A tyrosine flanked by a second tyrosine and a lysine sits in the middle of a mostly helical site on the target, a peptidylprolyl isomerase from Flavobacterium, or possibly one domain of it. The binder is a nanobody of 121 residues. All structures and binding outcomes described here are computed, and none is measured.

Target sequence: MSHFFWNKAKINLDLIPQTINPLKMKRILAIFVLFFAFGLSSYAQERNENFVTLAKKDSKDVVTLLQLGDKEEIDFFNLFYYKYDEQSKTSSDERKKVIANVITKKLEASLTAENFDKLKRNTALFERVIN

Starting binder: QVQLVESGGGLVQAGGSLRLSCAASGFTLFARETAWYRQAPGKEREWVAAINGIDGSTRYADSVKGRFTISRDNAKNTVYLQMNSLKPEDTAVYYCNVKAFRSDYTLTNYWGQGTQVTVSA

Computed backbone of the complex, before any changes:
Amino acid sequence: MSHFFWNKAKINLDLIPQTINPLKMKRILAIFVLFFAFGLSSYAQERNENFVTLAKKDSKDVVTLLQLGDKEEIDFFNLFYYKYDEQSKTSSDERKKVIANVITKKLEASLTAENFDKLKRNTALFERVIN
Amino acid sequence: QVQLVESGGGLVQAGGSLRLSCAASGFTLFARETAWYRQAPGKEREWVAAINGIDGSTRYADSVKGRFTISRDNAKNTVYLQMNSLKPEDTAVYYCNVKAFRSDYTLTNYWGQGTQVTVSA
Repeated sequence: MSHFFWNKAKINLDLIPQTINPLKMKRILAIFVLFFAFGLSSYAQERNENFVTLAKKDSKDVVTLLQLGDKEEIDFFNLFYYKYDEQSKTSSDERKKVIANVITKKLEASLTAENFDKLKRNTALFERVIN
Repeated sequence: QVQLVESGGGLVQAGGSLRLSCAASGFTLFARETAWYRQAPGKEREWVAAINGIDGSTRYADSVKGRFTISRDNAKNTVYLQMNSLKPEDTAVYYCNVKAFRSDYTLTNYWGQGTQVTVSA
């Protein structure tokens, strides 16, 4: 499961969205660290701040190199966040290679051939964003 | 600006099939997850199936494994739920859910309005 699995988690929650039932919302606030105890700020969905920071940099560097815009920046952020999240769920070198291939294929599919070649020629950046 | 529209629900006899669609607009190219939930009268909403928007992996609730198939058409930005061998207990409102980062980097759940599926004995 590449991300949060709703119906099986420890307390998770094949559950109704939190904002629909106030009583369930209170209970979820108490334990939802699974999901999100949010005494902290709001009912923003849980996110790993390290992955956010890394994915922002990866995405910014790619769109800067290729002179792309804000739409591509958030698209690539979602892709690179997926990478870090999936990597965190495994210690297997083989699984990490599969993840790198997924990232590479998605970059190739979403860029022009010229831009994908330009990204690959920047070996340091390319190796960083796929791995 | 993000919108989800479910369609394809209706009345069908037990043993029949329906295909639900969830058309999405305003999303990023790499939405993280799309899922189907359902809610029967008097019951809590329950998860049914999910597809990862990036690697295409799928997962199913035990109650629907082997009968339901979730799939995605990226060109149409649409996710489908093929429901075969339907049973009266599958009667529910089916909701589409998408999890994705917005442009402000908030990880957000989006919900459609739902489509009714009624399976008669």

Numbering runs sequentially along each chain and follows no antibody scheme. That central tyrosine is the target's Y82, and at the outset the binder's CDR2 loop rests on it. CDR1 lies near the target's D75, L79 and K106, and CDR3 near R47, I74 and F77. Each round makes replacements in the current lead, the best design so far, beginning with the starting binder.

What comes of L to P at position 29, F to L at position 30, F to E at position 101 and N to D at position 109? The modelled interface deteriorates. In CDR1, proline has no backbone NH, and the hydrogen bond to the target's D75 disappears, while the smaller L30 loses the target's F76. In CDR3, E101 forms a salt bridge with the target's R47 but gives up N78 and Y81, and D109 makes no steady contact. The blame cannot be divided among them.

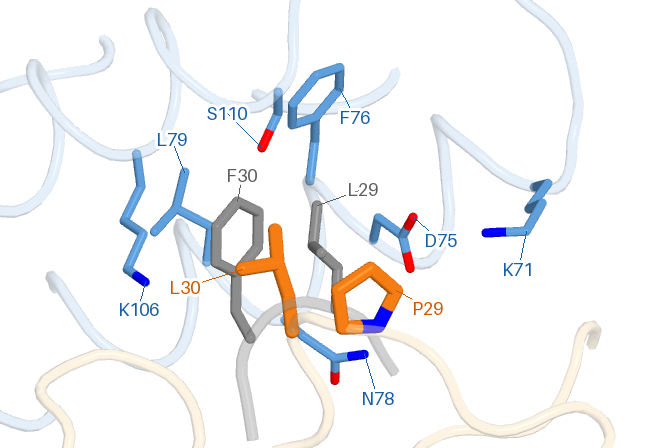
F to L at position 30 and L to P at position 29 near the target's D75, F76 and L79, with old side chains gray, new ones orange and target residues blue. Only one of the repeated predictions is pictured each time, with dashes for its possible hydrogen bonds; the description keeps to bonds found in a majority of the models.

How does CDR3 take F to Q at position 101 with Y to D at position 105? The pair is predicted to be very harmful, and no reliable pose emerges. In the current lead, F101 lies against the target's R47, F77, N78 and Y81, and Y105 against K56, I74 and F77. Smaller polar side chains probably cannot cover this largely nonpolar surface.

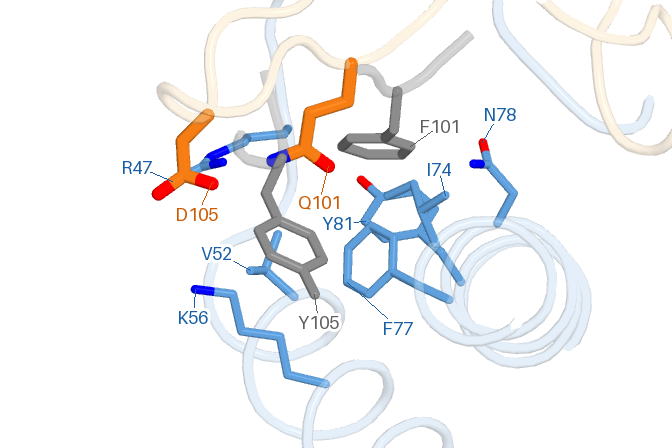
F to Q at position 101 and Y to D at position 105, overlaid on the earlier pose by the target's I74, F77 and Y81.

What about R to F at position 59, in CDR2, with L to G at position 107, in CDR3? These are predicted to be harmful. Position 59 has no steady contact either way. L107 packs against the target's Q45 and shares a backbone hydrogen bond with it, whereas glycine only grazes it. The binder also shifts, pulling its F30 off the target's D75 and L79.

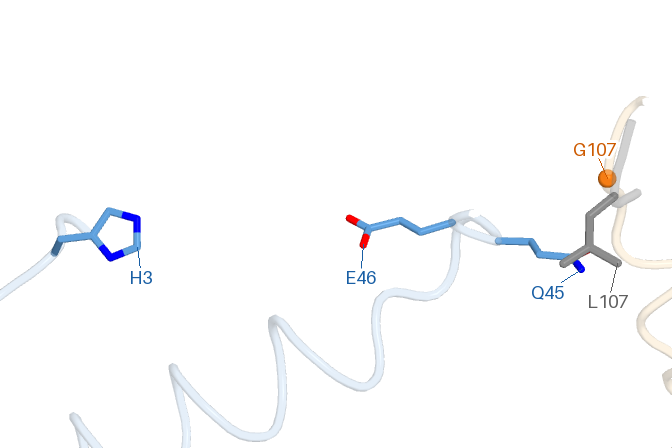
L to G at position 107, beside the target's Q45 and E46.

Suppose CDR3 receives Y to R at position 105 and L to E at position 107? The modelled interface deteriorates sharply, and the binder adopts a different pose. R105 loses the tyrosine's packing and its backbone hydrogen bond to the target's R47, and E107 finds no steady partner. An arginine may be unwelcome near the target's positive R47 and K56.

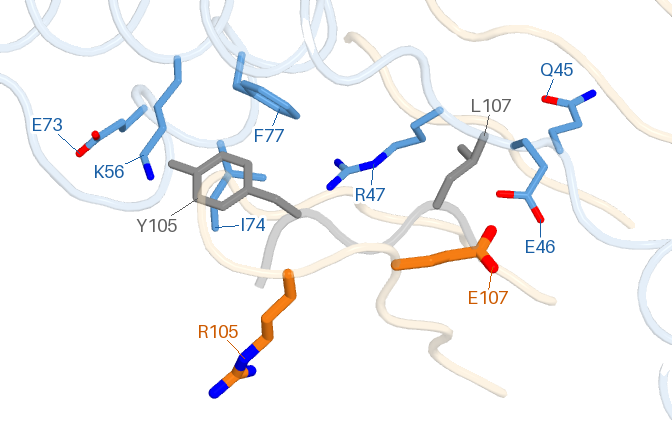
Y to R at position 105 and L to E at position 107, near the target's Q45, R47 and K56.

What does R to K at position 32 do in CDR1? It is predicted to be harmless, but offers no gain, so the current lead stays. Arginine packs on the target's Y81 and forms a salt bridge with D85, while lysine rests on N78. As the pose shifts, contacts gained at the target's Y82 and E86 may offset those lost at D75 and L79.

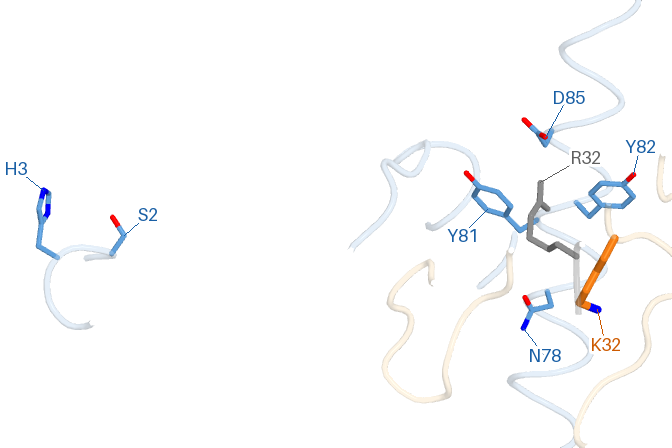
R to K at position 32, with the target's N78, Y81 and D85.

How do L to I at position 29, F to G at position 30, N to D at position 52 and L to V at position 107 fare together? The modelled interface deteriorates badly, leaving no trustworthy pose. Glycine removes the ring that covers the target's D75, F76, L79 and K106, a plausible cause. Still, the changes at the binder's L29, N52 and L107, spread over all three loops, may contribute.

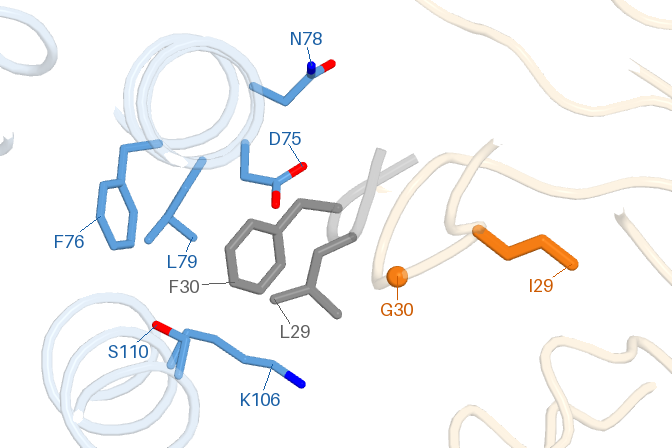
F to G at position 30 and L to I at position 29, overlaid on the earlier pose by the target's D75, L79 and K106.

What follows from F to M at position 30 and Y to L at position 105? The combination is predicted to be harmful. M30 makes a backbone hydrogen bond to the target's N78 but loses the ring's packing. L105 keeps the target's R47, K56 and F77 but misses I74. Both replacements are hydrophobic, which suggests that shape and reach matter too.

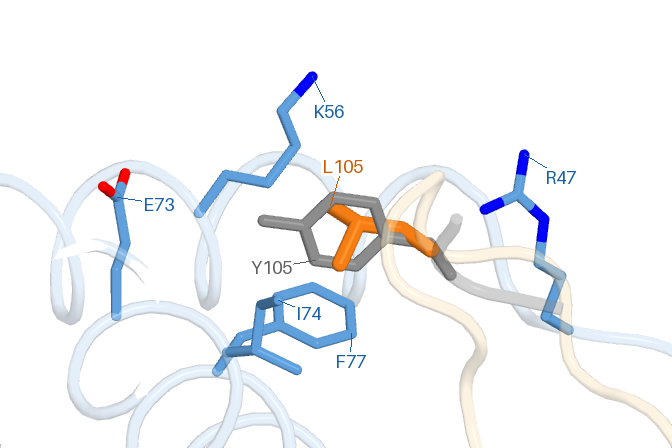
Y to L at position 105, among the target's K56, I74 and F77.

Where does L to F at position 29, in CDR1, take the design? The modelled interface improves, and this variant becomes the current lead. The backbone hydrogen bond to the target's D75 is lost, and F29 has no steady contact, so its own contacts do not explain the gain. The effect may be indirect: the binder shifts, its R32 moves from the target's Y81 to Y82, and its N52 and I54 reach E86.

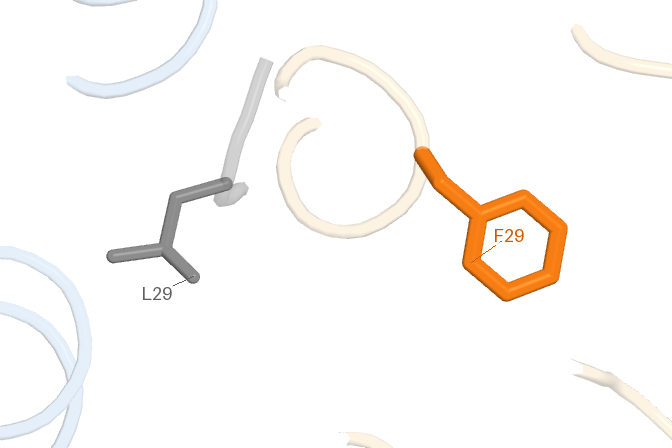
L to F at position 29, with the old binder overlaid on the new pose and no target residue near enough to draw.

What happens with Y to F at position 105 and L to F at position 107? A large deterioration of the modelled interface follows. F105 retains the tyrosine's contacts, but F107 loses the target's Q45, and the binder's I54 slips off the target's E86 and I99. Suspicion falls on the bulkier residue at 107, though this round does not isolate it.

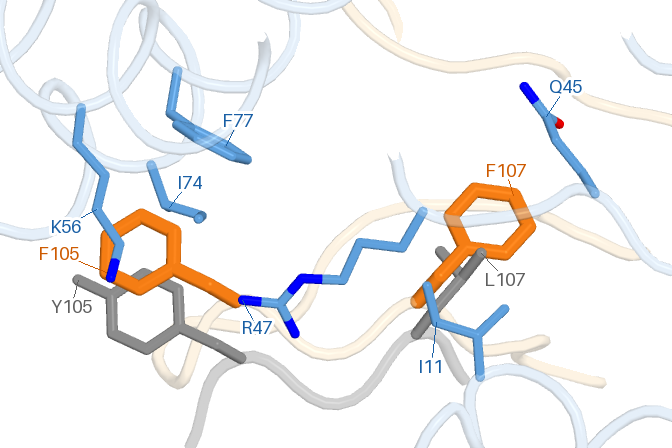
Y to F at position 105 and L to F at position 107 near the target's Q45, R47 and F77, with the old binder overlaid on the new pose.

And T to S at position 28, in CDR1, with Y to H at position 105? This pair is predicted to be harmful. Serine trades packing on the target's D75 for a hydrogen bond to K106. The smaller, more polar histidine ring keeps the target's K56 and F77 but, like leucine earlier, misses I74.

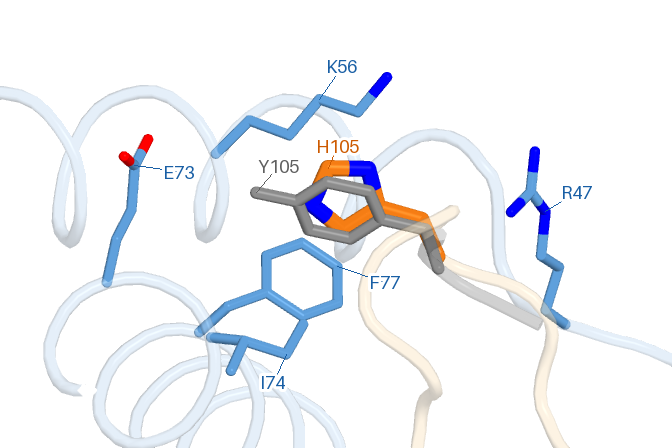
Y to H at position 105, with the target's K56, I74 and F77.

What is the effect of G to E at position 53 and F to L at position 101? The predicted harm is severe, with no dependable pose. The binder's G53, in CDR2, only brushes the target's K106, and there may be little room for glutamate. Leucine at 101 stays nonpolar but lacks the flat face that lies against the target's F77 and Y81. Either could be responsible.

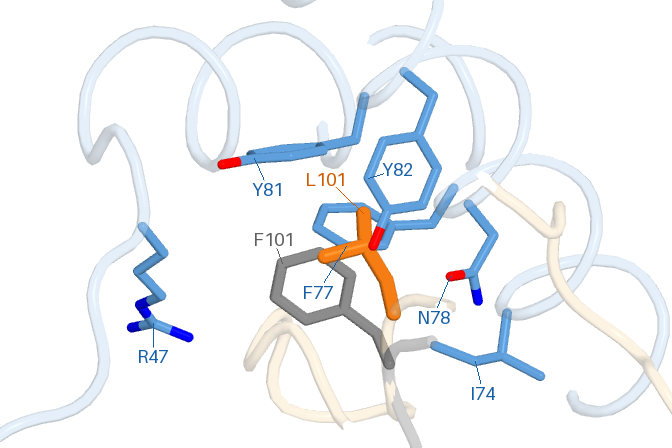
F to L at position 101, overlaid on the earlier pose by the target's F77, N78 and Y81.

How does CDR2 respond to D to G at position 55? The modelled interface deteriorates. In the current lead, D55 packs against the target's R95 and forms a salt bridge with it. Glycine hardly reaches R95, and the missing charge pair probably accounts for the loss in this setting.

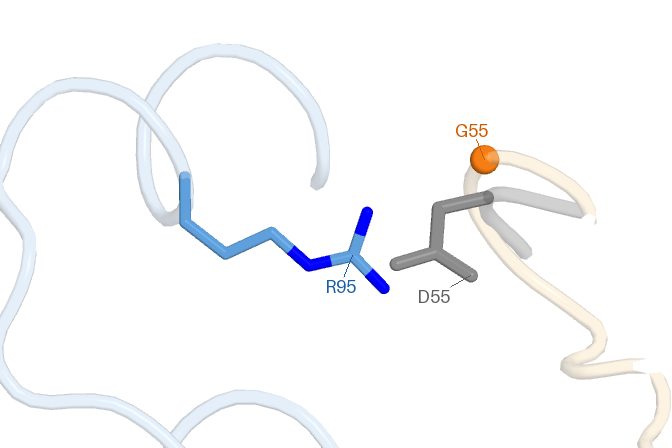
D to G at position 55 beside the target's R95, with the old binder overlaid on the new pose.

What if CDR3 takes A to V at position 100, F to Y at position 101, Y to E at position 105 and T to G at position 106? The set is predicted to be very harmful, and the pose becomes uncertain. The binder's A100 and T106 have little contact to lose, whereas F101 and Y105 both cover the target's F77. Swapping a ring for glutamate is the likeliest problem, so this says little about tyrosine at 101.

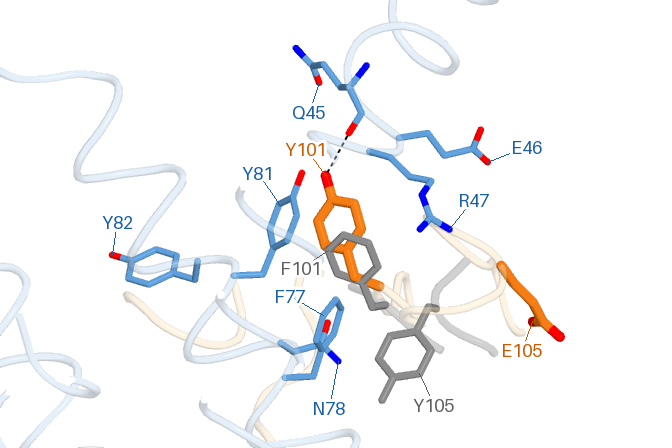
F to Y at position 101 and Y to E at position 105, near the target's R47, F77 and Y81.

What results from R to L at position 32, I to F at position 54, D to G at position 55 and S to V at position 103? Together they are predicted to be helpful, and all pass into the current lead. F54 keeps isoleucine's contacts with the target's E86, I99 and V102, adds Y82, K83 and I103, and makes a backbone hydrogen bond to R95. L32 stays on the target's Y82, giving up the D85 salt bridge but also removing a like charge near K89. In CDR3, V103 now packs on the target's I74. The larger ring plausibly fills the space between helices better, though no replacement is isolated. G55, predicted to be harmful alone, is either outweighed or better suited to its new neighbours.

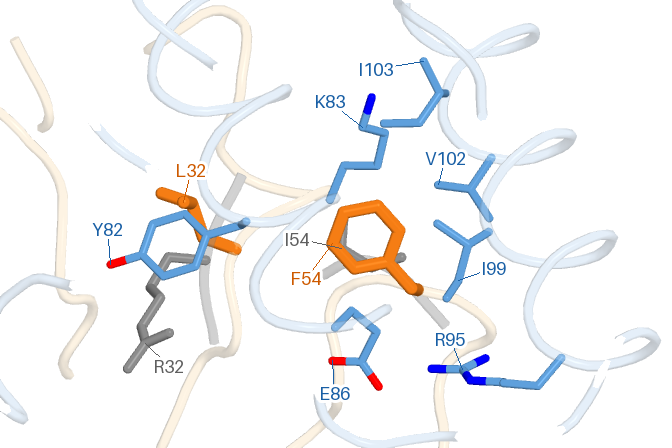
I to F at position 54 and R to L at position 32, with the target's Y82, E86, I99 and I103.

How about F to E at position 27, L to V at position 32, F to Q at position 54 and F to I at position 101? The modelled interface deteriorates drastically, and no credible pose remains. Each loop loses an aromatic ring, and the residue resting on the target's Y82 from position 32 shortens. E27 would also put a negative charge where phenylalanine touches the target's D75.

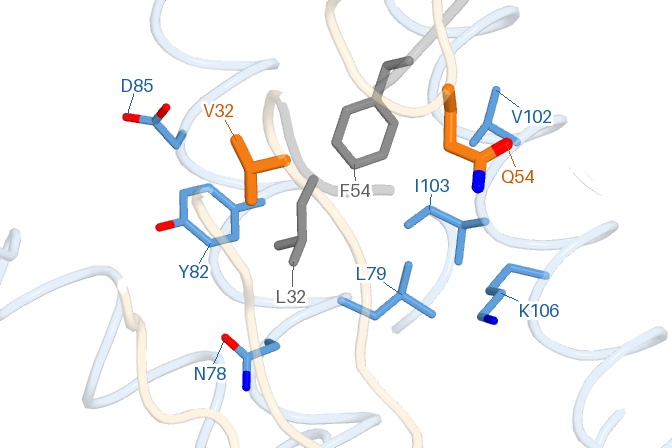
F to Q at position 54 and L to V at position 32, overlaid on the earlier pose by the target's L79, Y82 and I103.

What does Y to F at position 105 do by itself? It is predicted to be harmless, and with no gain the current lead keeps tyrosine. Phenylalanine preserves the packing on the target's K56, I74 and F77 and the backbone hydrogen bond to R47. The hydroxyl seems dispensable, which points toward F107 in the earlier pairing, although the surrounding sequence has since changed.

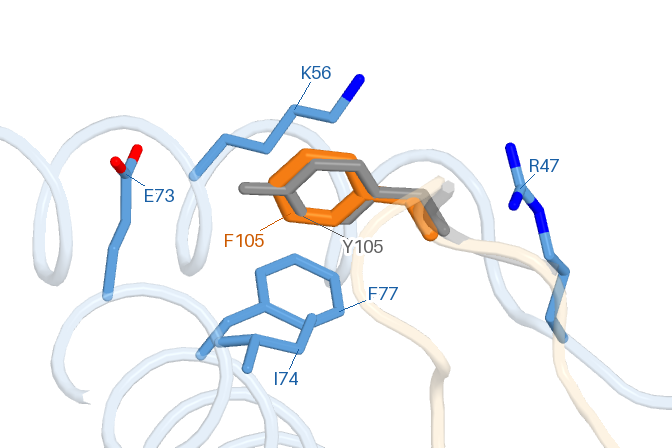
Y to F at position 105, among the target's R47, K56, I74 and F77.

What becomes of the design with F to L at position 30 and F to N at position 101? Its modelled interface deteriorates greatly. L30 touches the target's K106 just as phenylalanine does. N101 forms hydrogen bonds to the target's R47 and N78 and packs on I74 and F77, but loses V52 and Y81. The new polar bonds appear to be poor compensation for the ring, though L30 may share the blame.

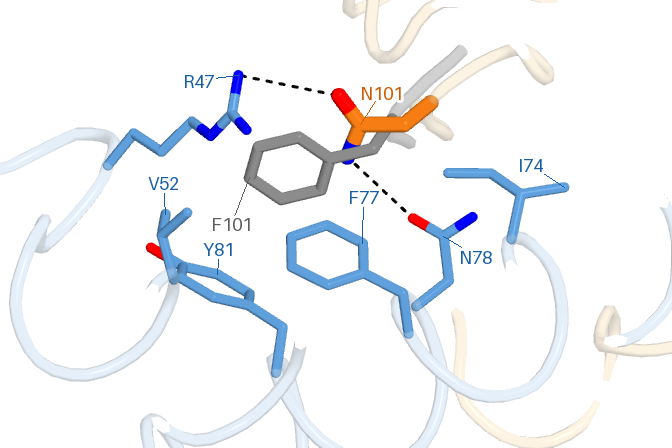
F to N at position 101, with the target's R47, N78 and Y81.

What do N to S at position 52 and L to Q at position 107 bring? The modelled interface improves, and both join the current lead. S52 keeps asparagine's hydrogen bonds to the target's E86 and R95 with a shorter side chain. Position 107 trades packing on the target's E46 and R47 for a hydrogen bond to Y82, something leucine's side chain cannot offer. The pose shifts, bringing the binder's F27 onto the target's L79, K106 and S110. Any of these changes could underlie the gain.

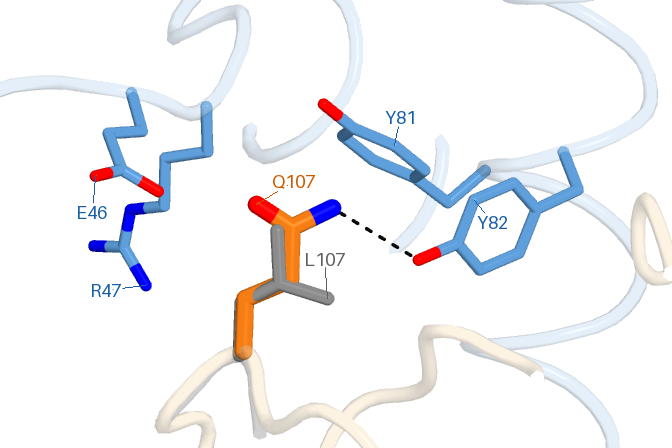
L to Q at position 107, near the target's R47, Y81 and Y82.

This design is the best overall. It carries F29, L32, S52, F54, G55, V103 and Q107, and its interface is confidently modelled and predicted to be far better than the starting one.

Final binder: QVQLVESGGGLVQAGGSLRLSCAASGFTFFALETAWYRQAPGKEREWVAAISGFGGSTRYADSVKGRFTISRDNAKNTVYLQMNSLKPEDTAVYYCNVKAFRVDYTQTNYWGQGTQVTVSA

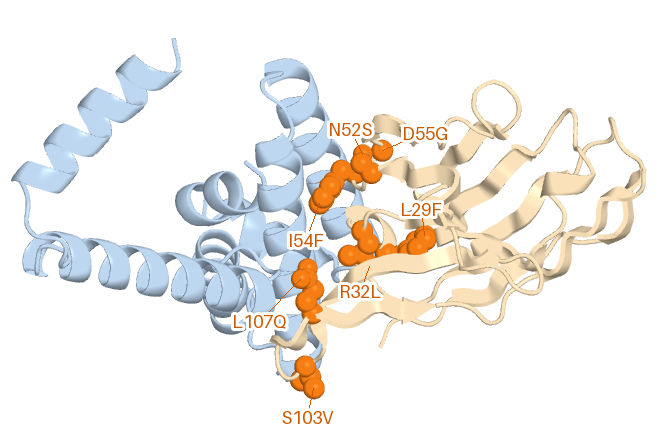
The final complex, with the target pale blue, the binder pale orange and side chains that differ from the start as orange spheres.

The predictions favor aromatic rings spread across this target's helices. In CDR3, they favor phenylalanine at 101 against the target's F77, N78 and Y81, and tyrosine or phenylalanine at 105 reaching I74. In CDR2, F54 fills the space lined by the target's L79, Y82, I99 and I103. In CDR1, F27 and F30 cover the target's L79 and K106, while phenylalanine at 29 seems to help indirectly.

Around these rings, the favored design has leucine at 32 on the target's Y82, a small hydrogen-bonding residue at 52 for E86 and R95, and glutamine at 107 bonding to Y82. The predictions argue against smaller, polar or charged substitutes for the rings, although these were tried only in combinations. They also discourage a bulky ring at 107, or removing the binder's D55 salt bridge with no accompanying change.